# Side-chain changes in a nanobody designed against ENM58_09580

## The target and its site

The target is the nucleoid-associated protein ENM58_09580 from an Armatimonadota bacterium, and the sequence used may represent one domain of it. The binder is a nanobody (VHH).

Target sequence: MRSLLQQLLMRKALHLQERIAELQKELEQTKVEGTAGGGVVKVIASASGEILEVKISKELLKPEELELLEDLVLVAVRDALAKAQEASASKWQTMLSELGIPTDLLFGGSPR

Starting nanobody: QVQLAESGGGLVQPGGSLRLSCSASGGIDRLYAMGWYRQAPGKQRELVASIFIAIKDKTNYADSVKGRFTISRDNVEKRVYLEMNNLKPEDTAVYYCNAQIGRDEYWGQGTQVTVSS

Here is the predicted structure of the unmutated complex.
């Protein structure tokens, strides 16, 4: 028969596992937007790091402007991925704080 | 090297007007866009207005400033202007000039705009 301490630890572990699974679903459903050229290219990503959509202004669809298009898409993708990483870190930190887990141990120090 | 120089900030009463100016110099051969962002204390930097030079000066505005702010540029001088009319206290922020040159973004030092009675 399990001790009371073992039952408490088992229940805490199951709760953490449930919260992690919920967070992973939340990250997949959380969208962020990267942009370039003041919005002529927009990239939608999930906080889980998946690129979901690329929106390009029709004015960029000129054969002679291929370098312009490539540059702006690269910038927008970089921006979207950076924002996705920020959103993920923020949601992880919030979840761990709600569970009373010190975030210093996971992020290597105090937030800056 | 690329440099952006802002001017025109200051203190103004609610309902007043200001005109910001930004000039770009240096290696600006692939200058695609210029614009203005702002950051109030304790808030994230946000787009105010942009002008996409490479595509016929297409403009974009934040919803909070539409109808009050106008971005324009001097084609010869590589300079952009932000005309700010009917200013409100919530427009108080440091305003930053921004330029997209090739794959890189460049930022000015910022100019303070304060709207206070």

The site combines a glycine loop (Gly37 to Gly39), the strand residues beside it (Thr35, Ala36, Val40) and a largely helical surface. That surface mixes hydrophobic residues (Leu60, Leu68, Leu72, Leu74, Val75) with acidic ones (Glu59, Glu65, Glu67, Asp71) and the basic Lys62 and Arg78.

Every structure and binding outcome described here is a computational prediction, not a measurement. Residues are numbered sequentially along each chain, without an antibody numbering scheme. Each step changes the binder and is compared with the running best, initially the starting nanobody.

## The helical surface and its surroundings

Step 1 evaluates p.Arg30Gly with p.Arg103Gln, and the result is a looser predicted binder than the running best. Binder Arg30, in CDR1, forms salt bridges with target Glu67 and Asp71. Binder Arg103, in CDR3, pairs with target Asp71, rests against Leu74 and hydrogen-bonds through its backbone to Arg78. The variant cannot be placed reliably on the target. Removing positive charge opposite an acidic surface is a plausible cause, though neither change is tested alone.

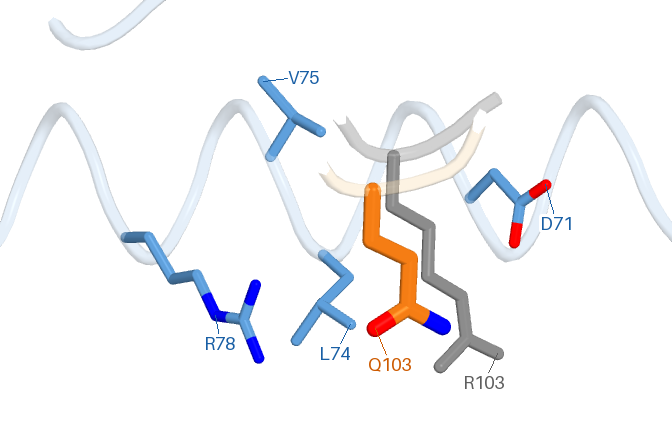
The p.Arg103Gln change beside target Asp71, Leu74, Val75 and Arg78, with the old side chain in gray, the new one in orange and target residues in blue. These views use one predicted model apiece and draw its polar contacts as dashes; the description keeps to bonds found in a majority of the models.

In step 2, with p.Tyr32Lys and p.Ile55Leu present, the binder's hold is predicted to loosen. Binder Tyr32, in CDR1, lies against target Leu68 and Asp71 and hydrogen-bonds to the latter, while binder Ile55, in CDR2, meets target Glu59 and Leu60. No dependable pose emerges. Lysine suits the local charge but lacks the ring, and leucine branches differently from isoleucine, so either could disturb the fit.

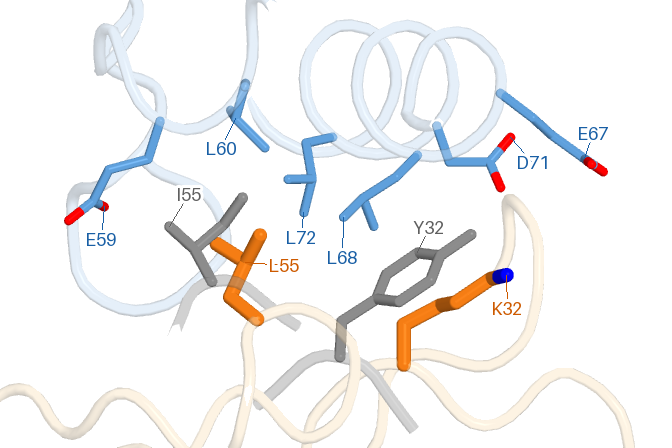
The p.Tyr32Lys and p.Ile55Leu changes near target Glu59, Leu60, Leu68 and Asp71.

The p.Ser50Phe variant of step 3, set against the running best, is a roughly equivalent binder in the model. In CDR2, the serine's hydrogen bond to the target Gly38 backbone gives way to ring contacts with Gly37 and Gly38, and binder Ala33 loses touch with target Gly37. The gains and losses appear to cancel, so the serine is not adopted as a requirement, but it stays in the running best.

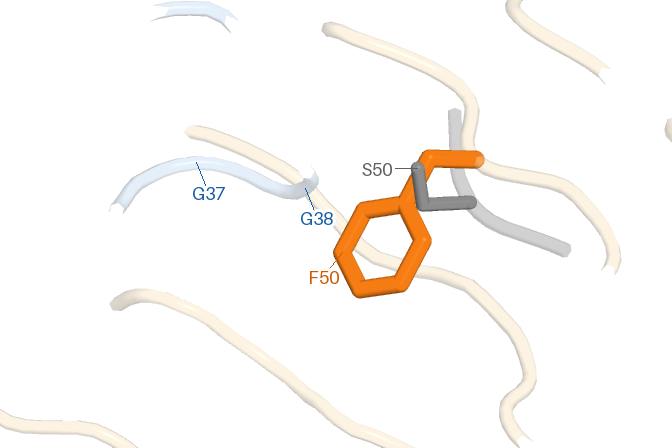
The p.Ser50Phe change beside target Gly37 and Gly38.

When p.Tyr32Phe and p.Ala54Gly are tested in step 4, the design is predicted to come out behind the running best. The first removes the hydroxyl available to bond with target Asp71, and the second removes a CDR2 methyl group that touches target Leu68. Both losses may matter, but the pose is too uncertain to show how. The starting nanobody remains the running best.

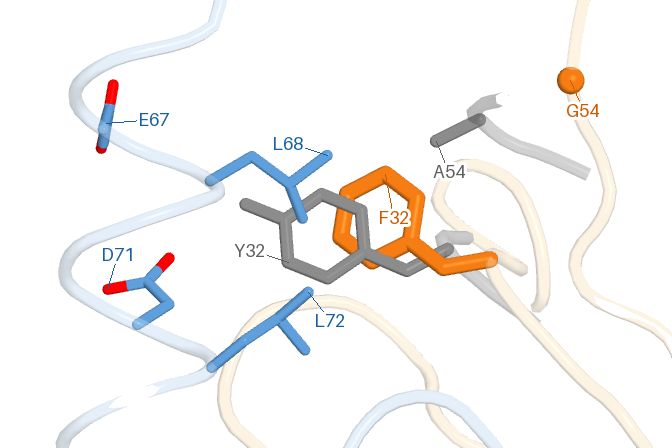
The p.Tyr32Phe and p.Ala54Gly changes near target Glu67, Leu68, Asp71 and Leu72.

## The glycine loop and neighboring residues

Step 5 evaluates p.Phe52Leu with p.Gly102Lys, giving a tighter predicted binder that becomes the running best. In CDR2, Phe52 reaches target Gly37, Val40, Leu60, Leu68 and Leu72, whereas leucine retains only Gly37 and Val40. In CDR3, Gly102 merely grazes target Asp71, whereas lysine forms a salt bridge with Glu67. Binder Arg30 also exchanges target Asp71 for Glu65, and binder Ile55 gains target Leu68. The new charge pair may outweigh the lost hydrophobic contact, although this step cannot separate the changes.

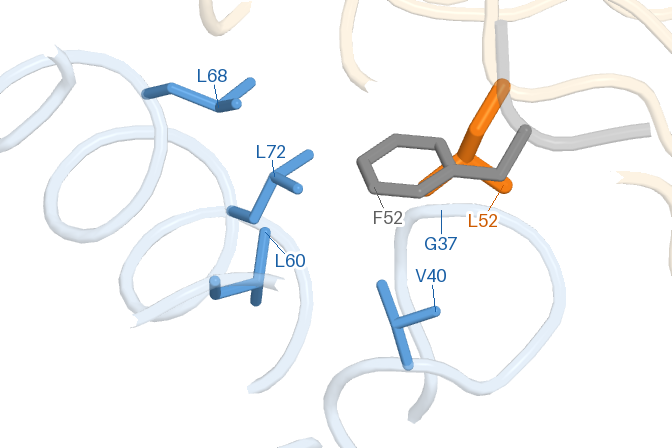
The p.Phe52Leu change among target Gly37, Val40, Leu60, Leu68 and Leu72.

With p.Lys56Ser present in step 6, the modelled hold stays about the same. Binder Lys56, in CDR2, sits near the like-charged target Lys62, while serine makes no lasting contact. Any repulsion relieved seems small, and the change is not carried forward.

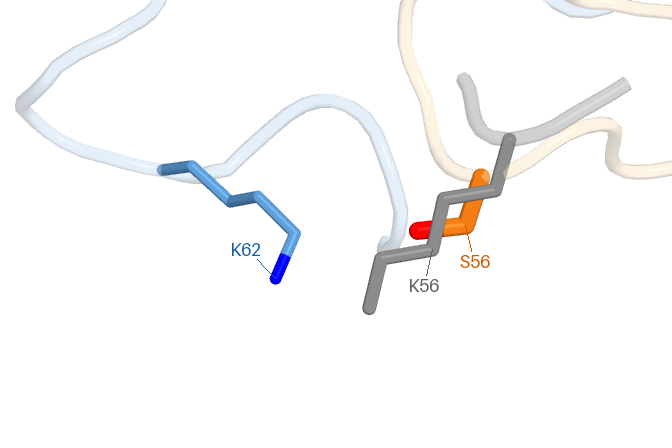
The p.Lys56Ser change near target Lys62.

The p.Leu52His variant of step 7 is a stronger predicted binder and replaces the running best. Histidine lies against target Gly37 and Gly38, giving up the leucine's contact with Val40, and the pose shifts. Binder Ile55 leaves target Leu60 and Leu68 for Val40, binder Lys58 hydrogen-bonds to the target Gly38 backbone, and binder Lys102 adds close contact with target Glu67. A flat ring may suit the exposed glycine backbone, but the gain could equally come from the rearrangement.

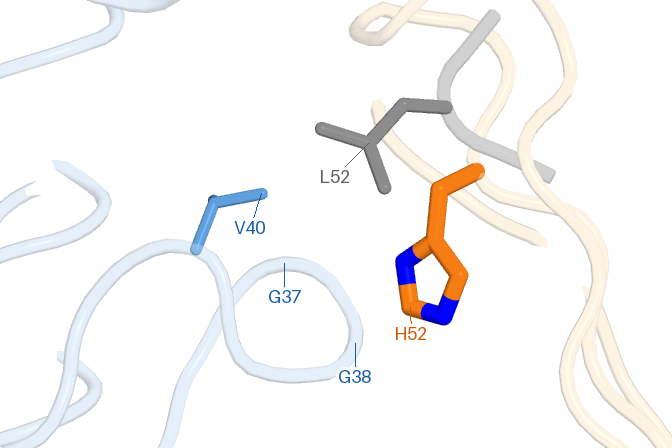
The p.Leu52His change beside target Gly37, Gly38 and Val40.

Tested together in step 8, p.His52Phe and p.Lys56Gly are predicted to come out ahead, and both are carried forward. The pose shifts again, and the restored phenylalanine spans target Gly37, Val40, Leu60, Leu68 and Leu72, now with binder Lys102 in place. Binder Ala33 returns to target Gly37, and binder Ser50 regains its hydrogen bond to target Gly38. Binder Gly56 removes the charge near target Lys62 and makes no stable contact. Since serine there made little difference, the ring is the likelier contributor, though an effect of glycine on the loop cannot be excluded.

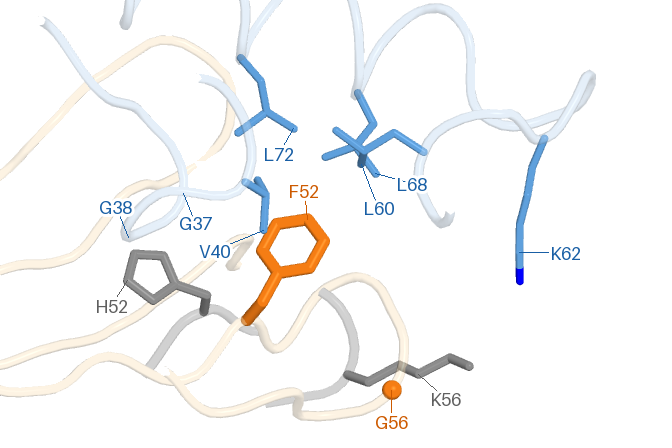
The p.His52Phe and p.Lys56Gly changes near target Gly37, Val40, Leu60, Lys62, Leu68 and Leu72.

## The CDR2 and CDR3 contacts

Step 9 evaluates p.Lys102Gly with p.Glu105Gln, both in CDR3, and the result is a much looser predicted binder. Glycine forfeits the salt bridge and close contact with target Glu67. Glutamine keeps the glutamate's contact with target Val75 and adds a hydrogen bond to the Thr35 backbone. Binder Arg30 also loses target Glu65, and binder Asn60, in the framework, loses its bond to target Gly38. The missing lysine is the more obvious suspect, but it is not isolated here.

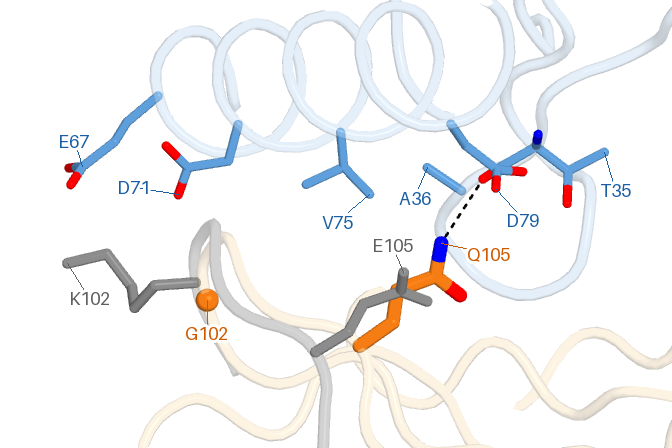
The p.Lys102Gly and p.Glu105Gln changes near target Thr35, Glu67, Asp71 and Val75.

With p.Phe52Tyr present in step 10, the hold is expected to loosen. Tyrosine lies on target Gly37 and Gly38, away from Val40 and the leucines that phenylalanine reaches. Binder Ala33 and Ser50 lose their contacts with the glycine loop. The added hydroxyl probably fits poorly in the hydrophobic patch, leaving the ring in a position like that of histidine.

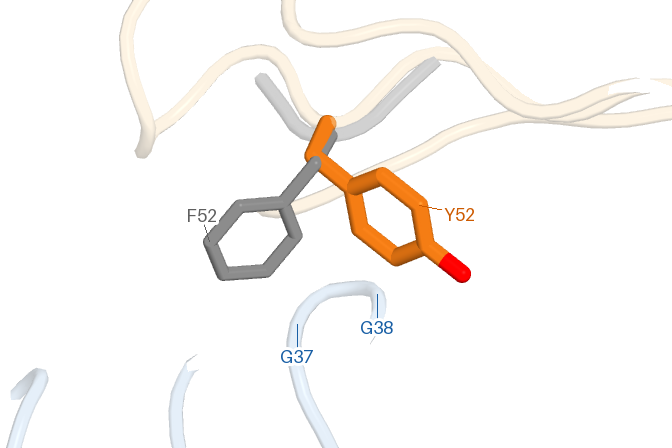
The p.Phe52Tyr change beside target Gly37 and Gly38, with the old binder laid onto the new pose.

The step 11 variant, p.Ile55Leu with p.Lys102Gly, is a far weaker binder in the prediction. Binder residue 55 trades target Glu59, Lys62 and Leu68 for Val40 and Leu60. Glycine again abandons target Glu67, and binder Arg30 moves from target Glu65 to Asp71. The large loss in both steps that restore Gly102 points toward the lysine, although the leucine may contribute.

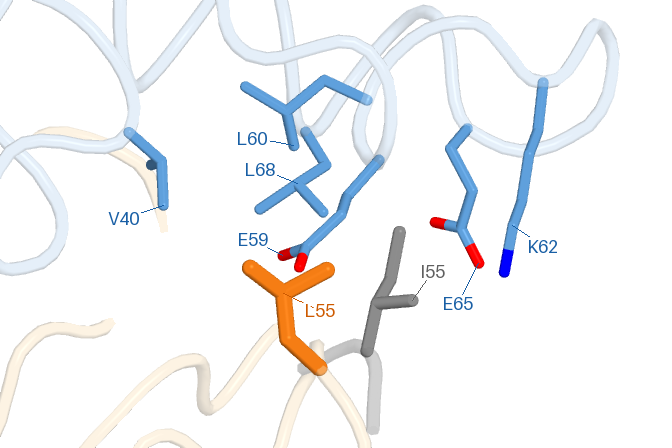
The p.Ile55Leu change among target Val40, Glu59, Leu60, Lys62 and Leu68.

If p.Lys58Arg and p.Lys102His are introduced, as in step 12, the design is computed to fall behind the running best. In CDR2, arginine preserves the lysine's salt bridge with target Glu59 and adds close contact there. Histidine, shorter than lysine and mostly neutral, hydrogen-bonds to target Asp71 instead of pairing with Glu67. Binder Arg30 switches from target Glu65 to Glu67. Because the arginine keeps its partner, the histidine is the more probable cause.

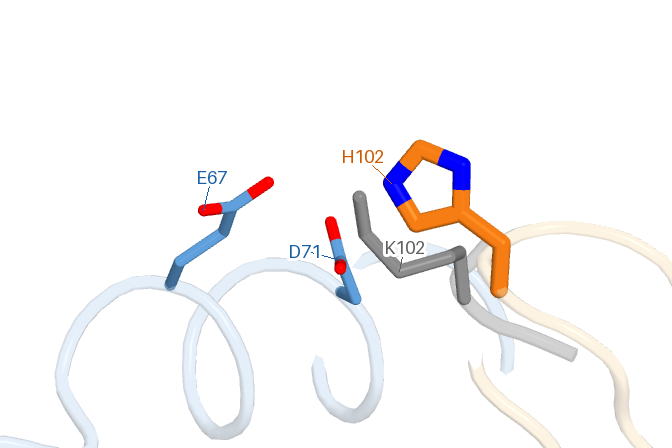
The p.Lys102His change beside target Glu67 and Asp71.

Step 13 evaluates p.Phe52Gln alone, and the resulting binder is predicted to be much looser. Glutamine hydrogen-bonds to the target Gly37 backbone and touches Val40, but leaves Leu60, Leu68 and Leu72. Binder Tyr32 and Gln100 pick up target Leu72, while binder Ile55 loses target Lys62 and Leu68. A flexible polar side chain appears to be a poor substitute for the ring, even with a new hydrogen bond.

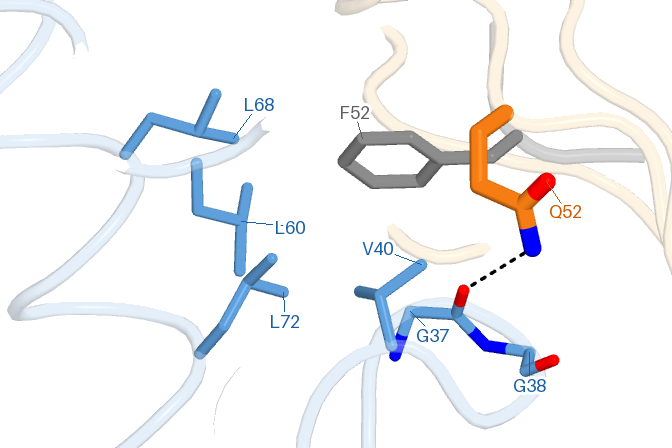
The p.Phe52Gln change among target Gly37, Val40, Leu60, Leu68 and Leu72.

With p.Lys58Ser present in step 14, the predicted hold is essentially maintained. The salt bridge with target Glu59 becomes a hydrogen bond, and binder Phe52 also comes into contact with that glutamate. This charge pair therefore seems replaceable. The running best keeps its lysine.

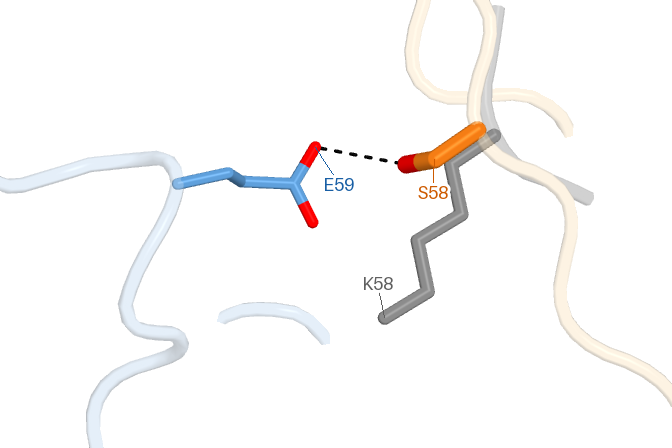
The p.Lys58Ser change beside target Glu59.

The step 15 variant, p.Phe52Leu with p.Ile55Leu, is modelled as a far weaker binder than the running best. Binder Leu52 touches only target Val40. Binder Leu55 keeps the isoleucine's contacts with target Glu59, Lys62 and Leu68 and adds Leu60. The loss plausibly reflects the missing ring, which suggests that step 5 gained in spite of its leucine.

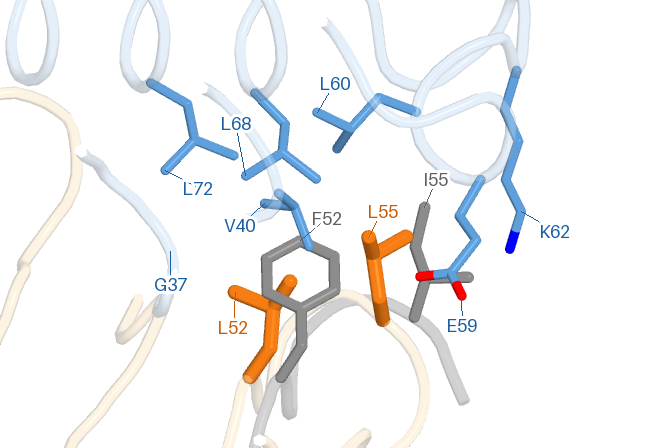
The p.Phe52Leu and p.Ile55Leu changes near target Val40, Glu59, Leu60, Lys62, Leu68 and Leu72.

## Around target Glu67, Leu68 and Asp71

Tested alone in step 16, p.Lys102Ile is predicted to come out far behind the running best. The lysine lies along target Glu67 and pairs with its carboxylate, whereas the isoleucine variant has no trustworthy pose. This step isolates the position. Together with the glycine and histidine variants, it suggests that a long, positively charged side chain is needed and that hydrophobic bulk does not suffice.

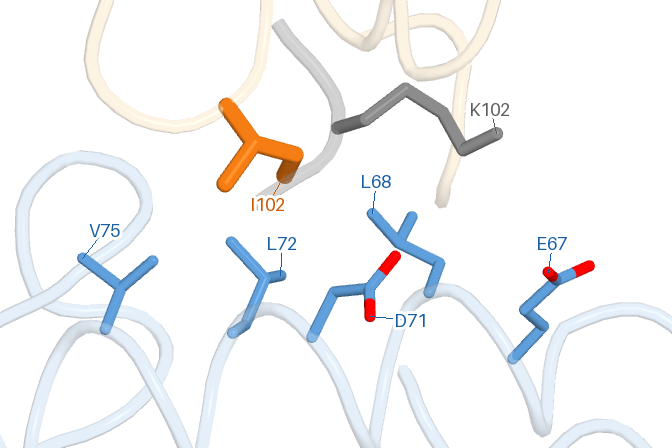
The p.Lys102Ile change near target Glu67, Leu68, Asp71, Leu72 and Val75.

Step 17 evaluates p.Tyr32Phe with p.Ser50Ile, yielding a much looser predicted binder whose placement is uncertain. The changes remove the hydroxyls that bond to target Asp71 and the Gly38 backbone, respectively. Position 50 tolerated phenylalanine in step 3, so suspicion falls on the tyrosine hydroxyl, but a branched isoleucine might also crowd the glycine loop.

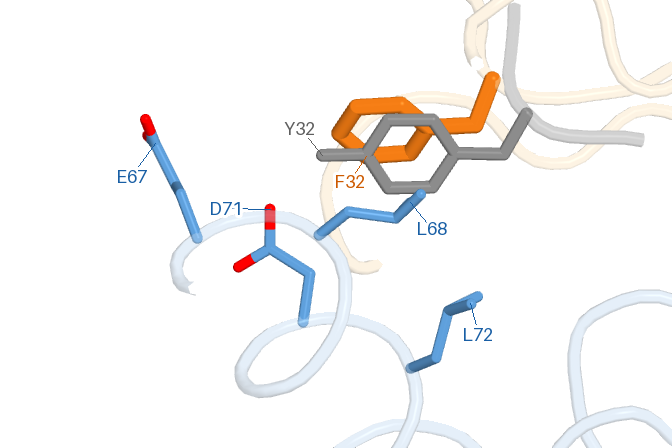
The p.Tyr32Phe change near target Glu67, Leu68, Asp71 and Leu72.

With p.Tyr32Asp and p.Lys58Gln present in step 18, the hold is predicted to loosen greatly. Aspartate still touches target Leu68 but loses the tyrosine's contact and hydrogen bond with Asp71, and brings negative charge to an acidic surface. Glutamine only brushes target Ser57 and Glu59. Binder Arg30 moves from target Glu65 to Glu67 and Asp71. As serine was tolerated at position 58, the aspartate is the likelier cause.

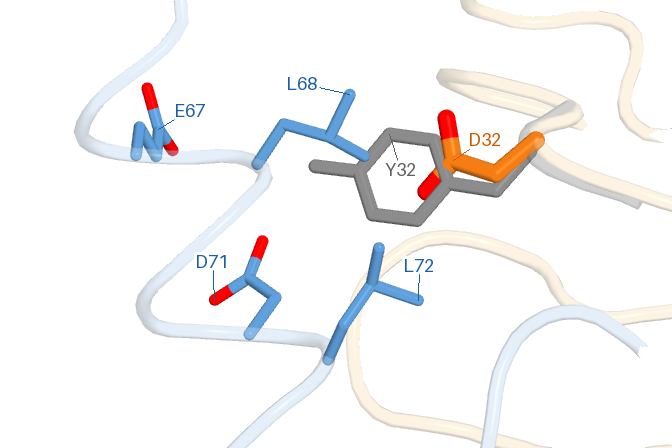
The p.Tyr32Asp change near target Glu67, Leu68, Asp71 and Leu72.

## The complete interface

The best design overall is that of step 8, which differs from the start by p.Lys56Gly and p.Gly102Lys. It is predicted to bind far better than the starting nanobody, and its interface is modelled with confidence.

Final nanobody: QVQLAESGGGLVQPGGSLRLSCSASGGIDRLYAMGWYRQAPGKQRELVASIFIAIGDKTNYADSVKGRFTISRDNVEKRVYLEMNNLKPEDTAVYYCNAQIKRDEYWGQGTQVTVSS

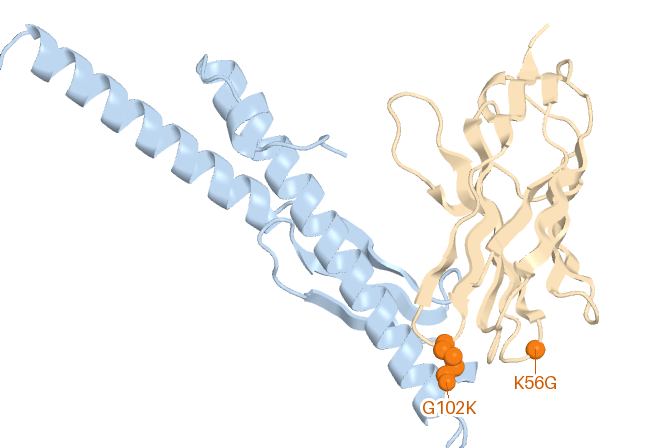
The whole final complex, with the target in pale blue, the binder in pale orange and the side chains that differ from the start as orange spheres.

The predictions most clearly favor two binder residues: Phe52, an unsubstituted hydrophobic ring reaching from target Gly37 and Val40 to Leu60, Leu68 and Leu72, and Lys102, a long cationic side chain paired with target Glu67. They also favor keeping binder Tyr32 against target Leu68 and Asp71, binder Ala54 and Ile55 by target Leu68, and the arginines at binder positions 30 and 103, although these were changed only in combination. Binder positions 50, 56 and 58 appear more tolerant: position 50 accepts serine or phenylalanine against the glycine loop, and neither 56 nor 58 seems to need a charge.

The predictions argue against polar or smaller replacements for the binder's Phe52, short or uncharged side chains at position 102, and probably the loss of the Tyr32 hydroxyl or an acidic residue in its place. Overall, they favor a binder that covers the target's leucine patch with a hydrophobic ring and meets the neighboring carboxylates with well-placed positive charge and hydrogen-bond donors.